# Side-chain swaps in a minibinder against a bacterial NTF2 family protein

The target is a bacterial protein of the nuclear transport factor 2 (NTF2) family.

Target sequence: MGIAENKQVVSGFIDALSSGNLKALDAALAEDATWWLPGSLPVSGTHRGKKGIFEGFLAKAGPLFQPGSLAIEVRNTIAEGDCVAVEWIARGKTVKGKPYENYYHIMFEVKNGKVQTVREYVDTLYAKEVLFS

Starting binder: DEDEEEEDEEELRNLFLLLFMILQEMQRLIRNGGNGEEDEEQLEWLEEMLEEVIEEIEEKLEEMQ

Folding the sequences together gives this model.
């Protein structure tokens, strides 16, 4: 697949993530996809396969936001080969009523029209203090 | 042993969190008066996923007996 198609796959994935569209997220992920986050958050580390990603990461992080409050502003997208690097700002409101605004740089790998790898670089100190405390 | 019990309890907790997330999304779609095929397809998919998660919870509880 070409770079334009890979960017489209990632763009659709981001739209599904920000809207909470679980069906679309499931459809966009490869069966053996991995999603990694750095640091020492409850969700840090590598989540493997759709089951690992949904149970180990999405289910732990998603409900911390008020439903419908999360918005992702894409700042830049760069692609080469199978890789798509995205810079974004996520804004929302936590279930405790705190405003959330964090800055992300994510490396995606796309294979066979599916998101194969997600490496999510984010301010984990901020996330720990605002989301996981 | 204690390590296996902690892993089993964490797995159960994660399954219940997933169940809650599925129910929350279903409720959102119903409250918004979901119109159109896309919302109906999402609800159908969520219902199938809900059944699968409930089944996994039941299986896990049986394993922990």
């Amino acid at each position: 697949m070409g770079i334009a198609e890979n960017k489209q796959v990632v763009s659709g994935f981001i739209d599904a993530l920000s809207s909470g569209n679980l069906k679309a997220l499931d459809a966009a992920l490869a069966e053996d996809a991995t999603w990694w986050l750095p640091g020492s958050l409850p969700v840090s580390g590598t989540h493997r396969g759709k089951k690992g990603i949904f149970e180990g990461f999405l289910a732990k992080a998603g409900p911390l936001f008020q439903p419908g409050s999360l918005a992702i502003e894409v700042r830049n997208t760069i692609a080469e080969g199978d890789c798509v690097a995205v810079e974004w700002i996520a804004r929302g409101k936590t279930v405790k009523g705190k405003p959330y605004e964090n800055y992300y740089h994510i490396m995606f790998e796309v294979k066979n029209g599916k998101v194969q790898t997600v490496r999510e670089y984010v301010d984990t100190l901020y996330a720990k203090e605002v989301l996981f405390s | 042993d204690e390590d296996e019990e902690e892993e089993d309890e964490e797995e159960l907790r994660n399954l219940f969190l997933l169940l809650f997330m599925i129910l929350q999304e279903m409720q959102r779609l119903i409250r918004n008066g979901g119109n159109g095929e896309e919302d109906e397809e999402q609800l159908e998919w969520l219902e199938e996923m809900l059944e699968e998660v409930i089944e996994e919870i039941e299986e896990k509880l049986e394993e922990m007996q």

All structures and binding effects described here are computed, not measured.

## 1. Glu41→His and Trp45→Phe

On the binder's second helix, Glu41 grazes target Lys23, while Trp45 rests against target Leu22, Lys23 and Asp26. Do these swaps strengthen the binder's hold?

No, predicted binding gets weaker. His41 packs against Lys23 and Phe45 keeps the tryptophan's partners, so the contacts don't explain the drop. The starting design remains the template, the best design so far.

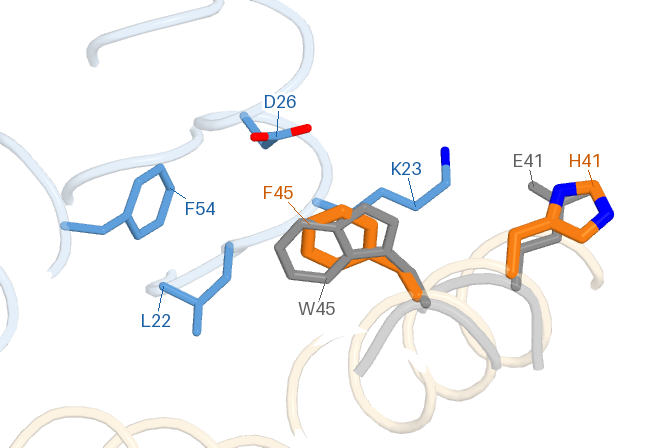
Trp45→Phe and Glu41→His near target Leu22, Lys23, Asp26 and Phe54, with old side chains gray, new ones orange and target residues blue. The close-ups each come from a single predicted structure, whose polar contacts are dashed; some don't hold up in repeat predictions, and the text doesn't count them.

## 2. Glu25→Lys and Trp45→Leu

Glu25, on the binder's first helix, brushes target Ser19 and Gly20, and Trp45 covers target Leu22, Lys23 and Asp26. Gain, loss or no change?

A large predicted loss, with no reliable placement on the target. Leucine may be a poor substitute for a broad ring, or the charge reversal at 25 may be responsible.

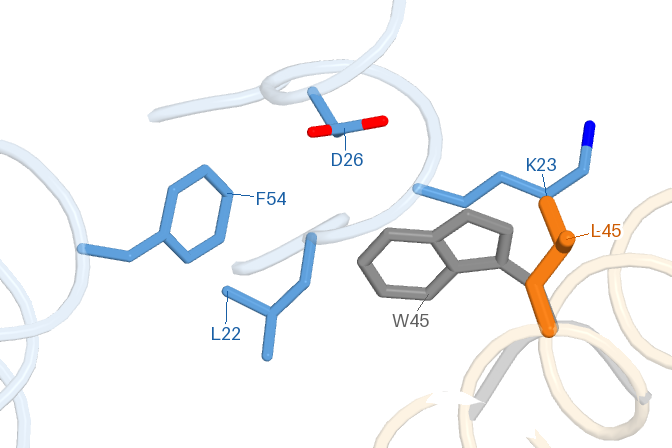
Trp45→Leu, overlaid on the template's pose, with target Leu22, Lys23, Asp26 and Phe54.

## 3. Leu18→Ile and Glu38→Asp

Leu18, on the binder's first helix, sits against target Phe54, Glu55 and Ala59. Glu38, on the second, skims target Asn21. Is this pair bad news for binding?

Yes, very bad news in the prediction, which yields no trustworthy complex. Isoleucine branches close to the backbone and may fit leucine's spot poorly, though Asp38 could contribute.

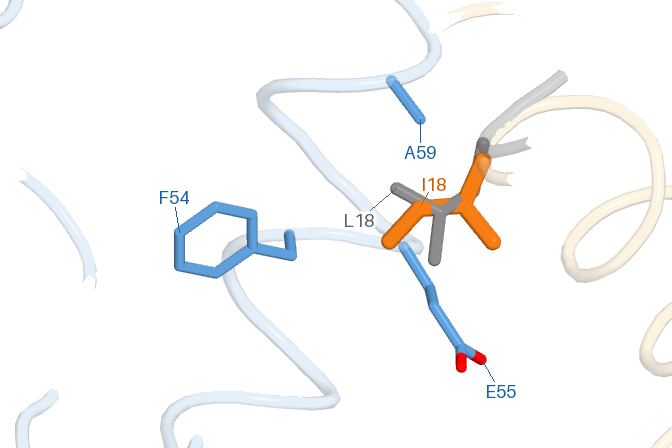
Leu18→Ile beside target Phe54, Glu55 and Ala59.

## 4. Phe20→Val

The binder's Phe20 leans from the first helix onto target Pro63. Is valine here a gain or a loss?

Seemingly neither: predicted binding is about the same, and the template keeps its phenylalanine. Val20 has no steady target contact, and the binder's Met21 also lets go of Pro63. That suggests this packing is dispensable.

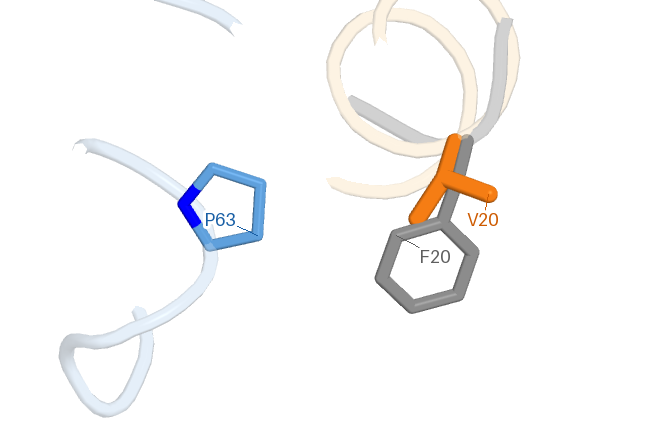
Phe20→Val beside target Pro63.

## 5. Glu41→Arg and Gln42→Arg

These second-helix neighbors face the same stretch of the target, Glu41 just reaching Lys23 and Gln42 packing against Asn21. How would two arginines change the binder's engagement?

They weaken predicted engagement sharply, leaving the binder's position uncertain. Adding positive charge near the target's Lys23 plausibly causes repulsion.

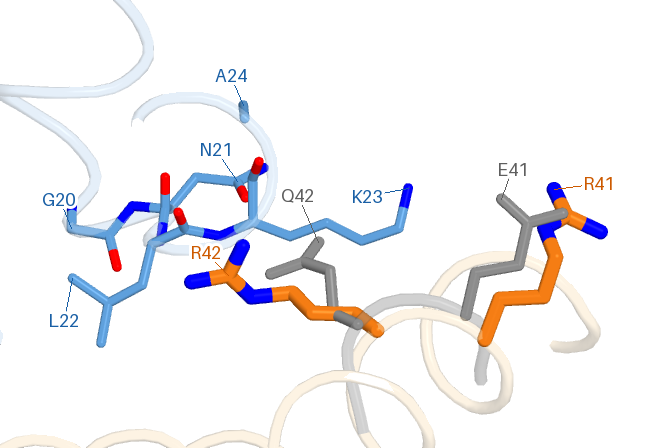
Gln42→Arg and Glu41→Arg, overlaid on the template's pose, with target Gly20 through Ala24.

## 6. Leu17→Phe and Met21→Lys

On the binder's first helix, Leu17 contacts target Ala59 and Lys60, and Met21 nestles among target Leu22, Leu58, Ala59 and Pro63. Do these swaps tighten the grip?

No, predicted binding is far weaker, and no convincing arrangement emerges. Lysine would put a charge in a greasy patch, which is usually costly, and the bulkier Phe17 may add crowding.

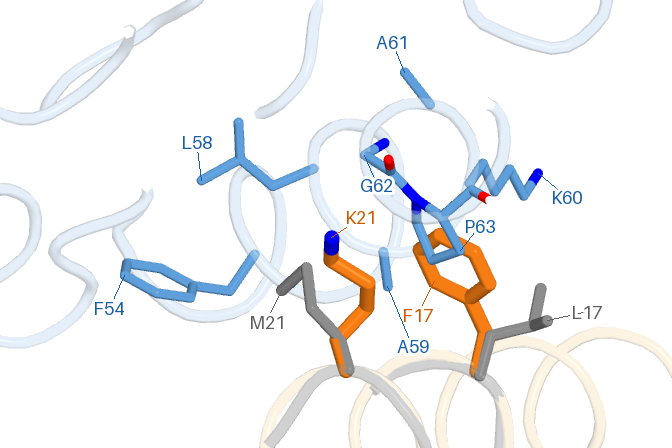
Met21→Lys and Leu17→Phe, overlaid on the template's pose, with target Phe54 and Leu58 through Pro63.

## 7. Leu17→Val and Leu46→Asn

The binder's Leu17 lies against target Ala59 and Lys60, while its Leu46 reaches from the second helix to target Leu22. Do we gain, lose or stand still?

We lose, by the prediction. Val17 touches Ala59 and Pro63, and Asn46 hardly reaches Leu22. Binder residues Leu18, Phe20 and Met21 also lose contact with Ala59, Pro63 and Leu22, respectively. Offering a polar amide to the hydrophobic Leu22 is a likely cause, though the swaps aren't separated.

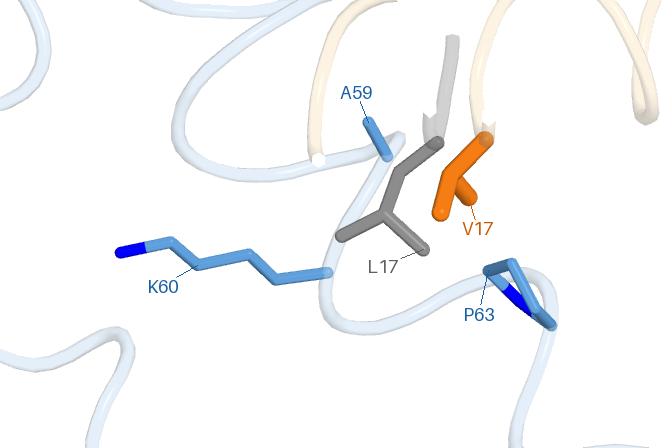
Leu17→Val near target Ala59, Lys60 and Pro63.

## 8. Glu41→Gln and Glu56→Met

On the binder's second helix, Glu41 lightly touches target Lys23. Glu56 forms a salt bridge with target Lys51 but also sits near the like-charged target Glu55. Does neutralizing both hurt?

Yes, predicted binding suffers badly, and the binder finds no dependable position. Losing acids near two target lysines, especially the salt bridge, may outweigh any relief from repulsion.

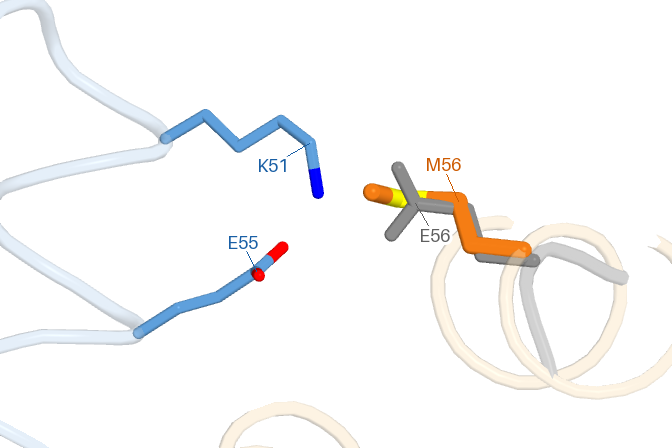
Glu56→Met, overlaid on the template's pose, with target Lys51 and Glu55.

## 9. Glu38→Leu and Leu46→Ala

The binder's Glu38 is just within reach of target Asn21, and its Leu46 packs against target Leu22. Should we expect a gain or a loss?

A loss, it seems from the prediction. Neither new residue holds a steady target contact. The binder's Glu25 now packs against Leu22, its Gln42 meets Lys23 and its Trp45 hydrogen-bonds to Asp26, but these don't compensate. Both candidates lacking Leu46 fare worse, suggesting that its hydrophobic reach matters.

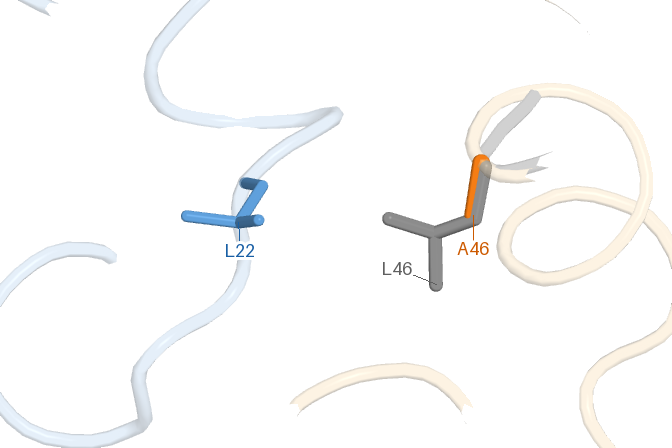
Leu46→Ala beside target Leu22.

## 10. Met49→Phe

Met49, on the binder's second helix, makes no lasting contact with the target. What would phenylalanine do to engagement?

It strengthens predicted engagement. Phe49 packs against target Phe54, probably because a broad, rigid ring fills space that the flexible methionine leaves open. This candidate becomes the template.

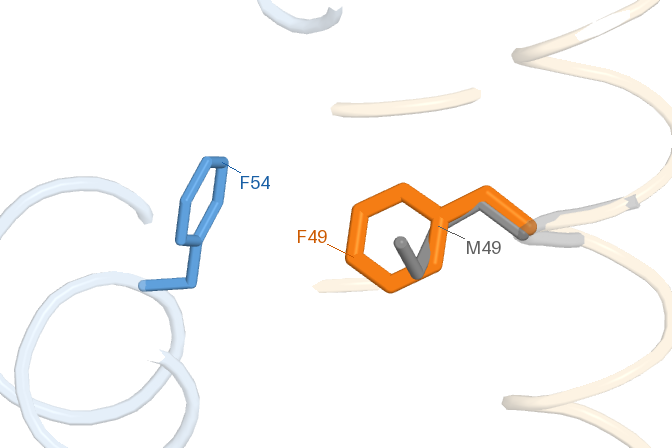
Met49→Phe beside target Phe54.

## 11. Leu18→Met and Trp45→Tyr

The binder's Leu18 contacts target Phe54, Glu55 and Ala59, and its Trp45 contacts target Leu22, Lys23 and Asp26. Does this pair improve the hold?

No, predicted binding gets much weaker. Both new residues keep those partners, and Tyr45 adds a hydrogen bond to Asp26. Elsewhere, the binder's Gln42 gains packing against Asn21 and its Met21 loses Pro63. These small shifts don't account for so large a drop.

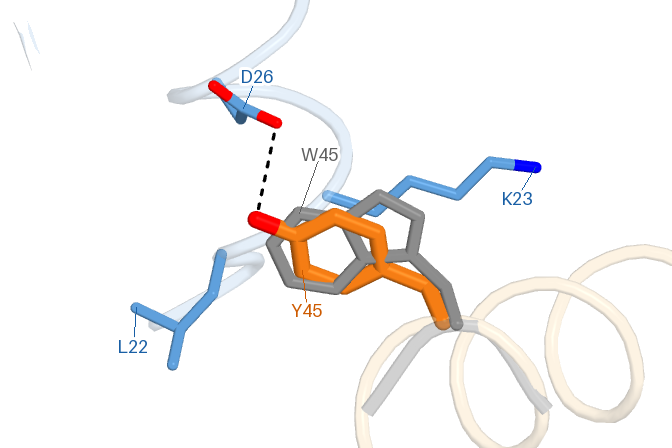
Trp45→Tyr with target Leu22, Lys23 and Asp26.

## 12. Gln24→Met and Glu41→Asp

In the current template, first-helix Gln24 only brushes target Pro63 and Pro67, and Glu41 only brushes target Lys23. Better, worse or no different?

No real difference is predicted, so the template stands. Met24 packs against both prolines, apparently to little benefit, while Asp41 preserves the negative charge and the light touch on Lys23.

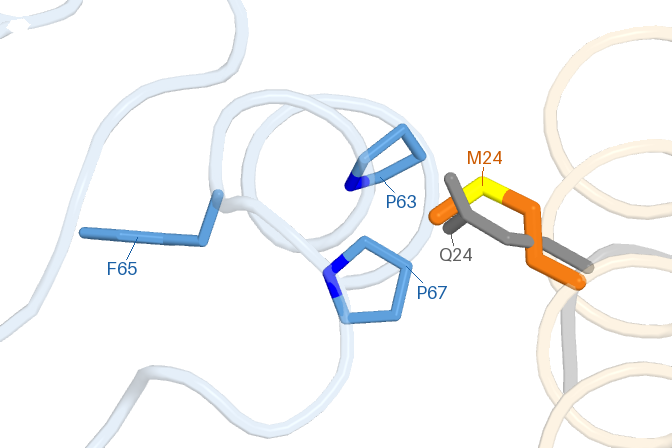
Gln24→Met near target Pro63, Phe65 and Pro67.

## 13. Met21→Ala and Gln42→Ile

The binder's Met21 fills the patch formed by target Leu22, Leu58, Ala59 and Pro63, while its Gln42 now skims target Asn21 and Lys23. Are these swaps bad news?

Yes, the predicted loss is large, with no well-defined complex. Alanine probably leaves the hydrophobic patch unfilled, although Ile42 may share the blame.

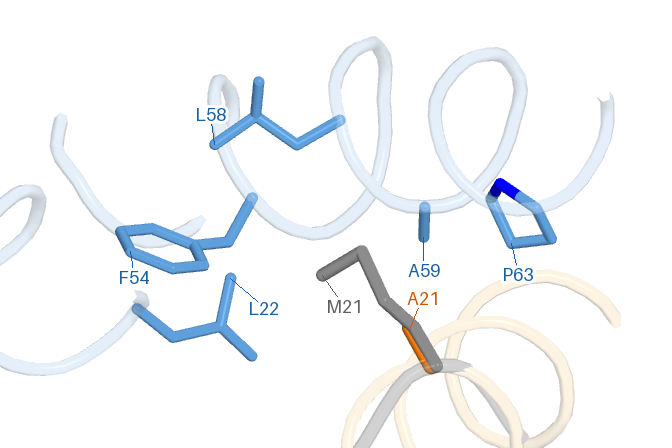
Met21→Ala, overlaid on the template's pose, with target Leu22, Phe54, Leu58, Ala59 and Pro63.

## 14. Met21→Leu and Glu25→Asp

The binder's Met21 contacts target Leu22, Leu58, Ala59 and Pro63. One helical turn along, Glu25 grazes target Ser19 through Leu22. Which way does binding move?

Seemingly toward a gain: the prediction improves. Leu21 packs against Leu22, Leu58, Gly62 and Pro63, while Asp25 packs against Leu22 and hydrogen-bonds to its backbone. The binder's Ile22 also meets target Leu22, and its Gln42 settles against Lys23.

Leucine keeps the patch covered, and the shorter acid seems well placed for the backbone bond. Either could drive the gain, and both enter the template.

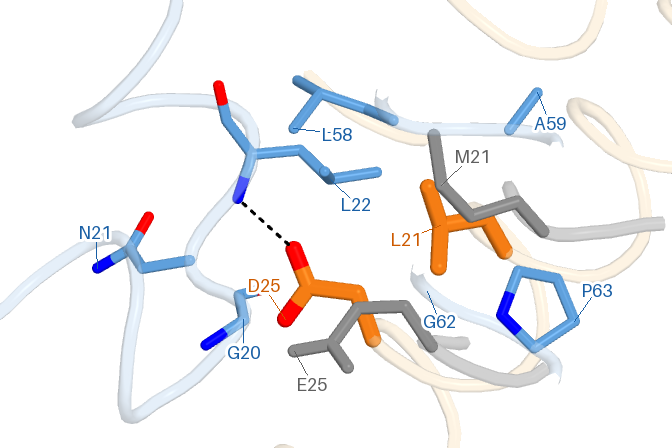
Met21→Leu and Glu25→Asp with target Gly20, Asn21, Leu22, Leu58, Ala59, Gly62 and Pro63.

## 15. Leu17→Gly and Gly36→Ser

The binder's Leu17 now rests on target Ala59 and Pro63. Gly36, in the loop between the binder's helices, has no steady target contact. How do these swaps affect engagement?

Predicted engagement strengthens. Gly17 scarcely touches Ala59 and Pro63, and Ser36 still has no steady partner, but the binder's Asn14 gains a hydrogen bond to the backbone of target Glu55.

Glycine usually destabilizes helices, yet removing bulk here may let the first helix sit more snugly. The loop swap could also contribute, and the template takes both.

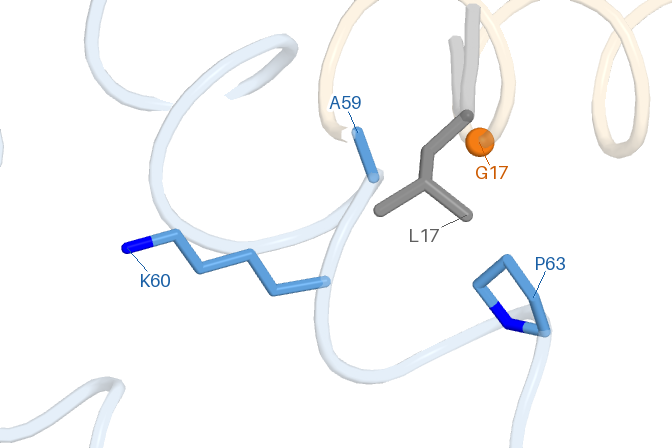
Leu17→Gly near target Ala59, Lys60 and Pro63.

## 16. Asn35→Lys and Trp45→Phe

The binder's Asn35 is a loop residue with no regular target partner, and its Trp45 still lies across target Leu22, Lys23 and Asp26. Do these swaps strengthen the hold?

No, predicted binding stays roughly where it was, and neither is kept. Lys35 makes no steady contact, and Phe45 retains the tryptophan's partners. The binder's Phe49 picks up Leu22, while its Arg28 loses packing against Asn21. Phenylalanine thus seems tolerable at 45, hinting that His41 or the different template explains the first candidate's drop.

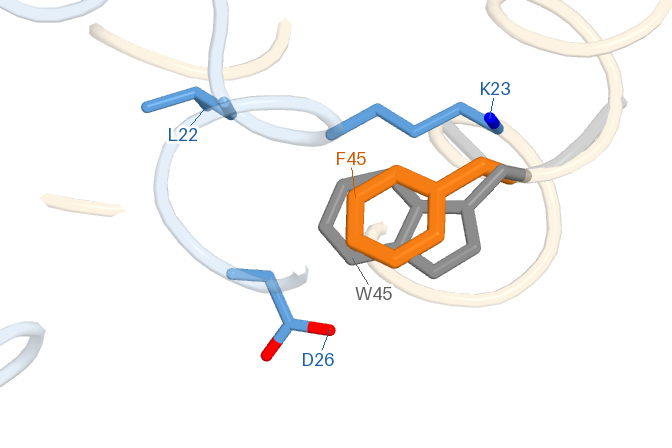
Trp45→Phe with target Leu22, Lys23 and Asp26.

## 17. Leu21→Ala and Arg28→Met

In this template, the binder's Leu21 contacts target Leu58, Gly62 and Pro63. First-helix Arg28 packs against target Asn21 and hydrogen-bonds to the backbone of target Ser19. Gain, loss or no change?

A predicted loss. Ala21 merely grazes Leu22, Met28 shifts to target Pro67 and Gly68, and the binder's Gln24 gains a hydrogen bond to the backbone of target Phe65. That probably cannot repay the lost hydrophobic packing and arginine hydrogen bond.

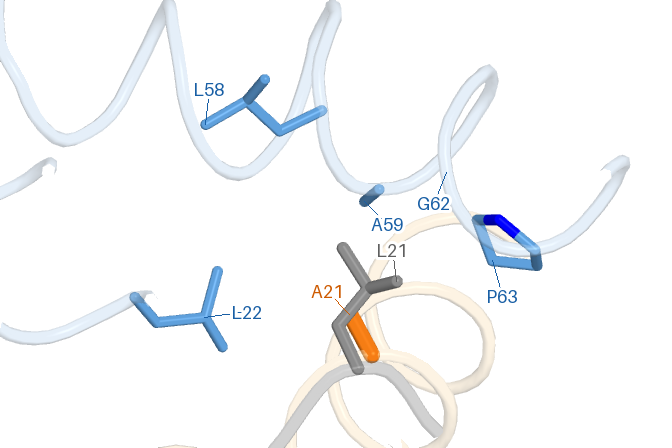
Leu21→Ala with target Leu22, Leu58, Ala59, Gly62 and Pro63.

## What this target wants from a binder

The best design is candidate 15, carrying Leu17→Gly, Met21→Leu, Glu25→Asp, Gly36→Ser and Met49→Phe. It is predicted to bind far better than the start, with a confidently modelled interface.

Final binder: DEDEEEEDEEELRNLFGLLFLILQDMQRLIRNGGNSEEDEEQLEWLEEFLEEVIEEIEEKLEEMQ

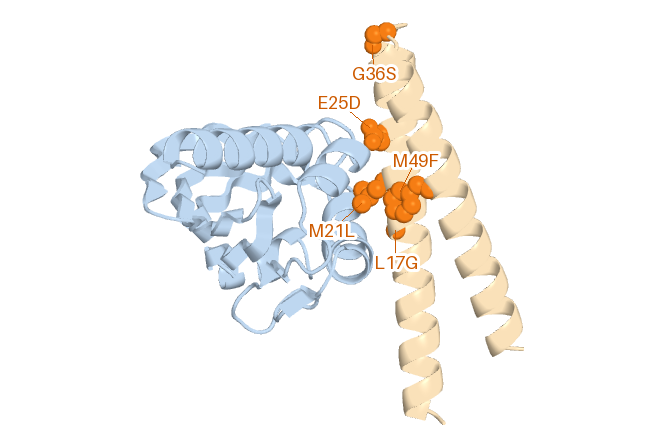
The final complex, with the target pale blue, the binder pale orange and side chains that differ from the start as orange spheres.

The predictions favor a hydrophobic center, with binder Leu18 and Phe49 against target Phe54, binder Leu21 against target Leu58, Gly62 and Pro63, and binder Ile22, Trp45 and Leu46 around target Leu22. Only Phe49's benefit is isolated by a single swap. Position 17 can do without a side chain, and extra packing from 20 or 24 onto the target's prolines seems to add little.

Around that center, the favored design has Asn14, Asp25 and Arg28 hydrogen-bonding to the target backbone at Glu55, Leu22 and Ser19, respectively. Its Glu10 and Glu56 pair with target Lys60 and Lys51, and it keeps an acid at 41 near target Lys23.

Judging from paired swaps, the predictions disfavor alanine or lysine at binder position 21, a small or polar residue at 46, and isoleucine or methionine at 18. They also argue against leucine or tyrosine at 45, positive charge at 25, 41 or 42, and giving up the salt bridge at 56.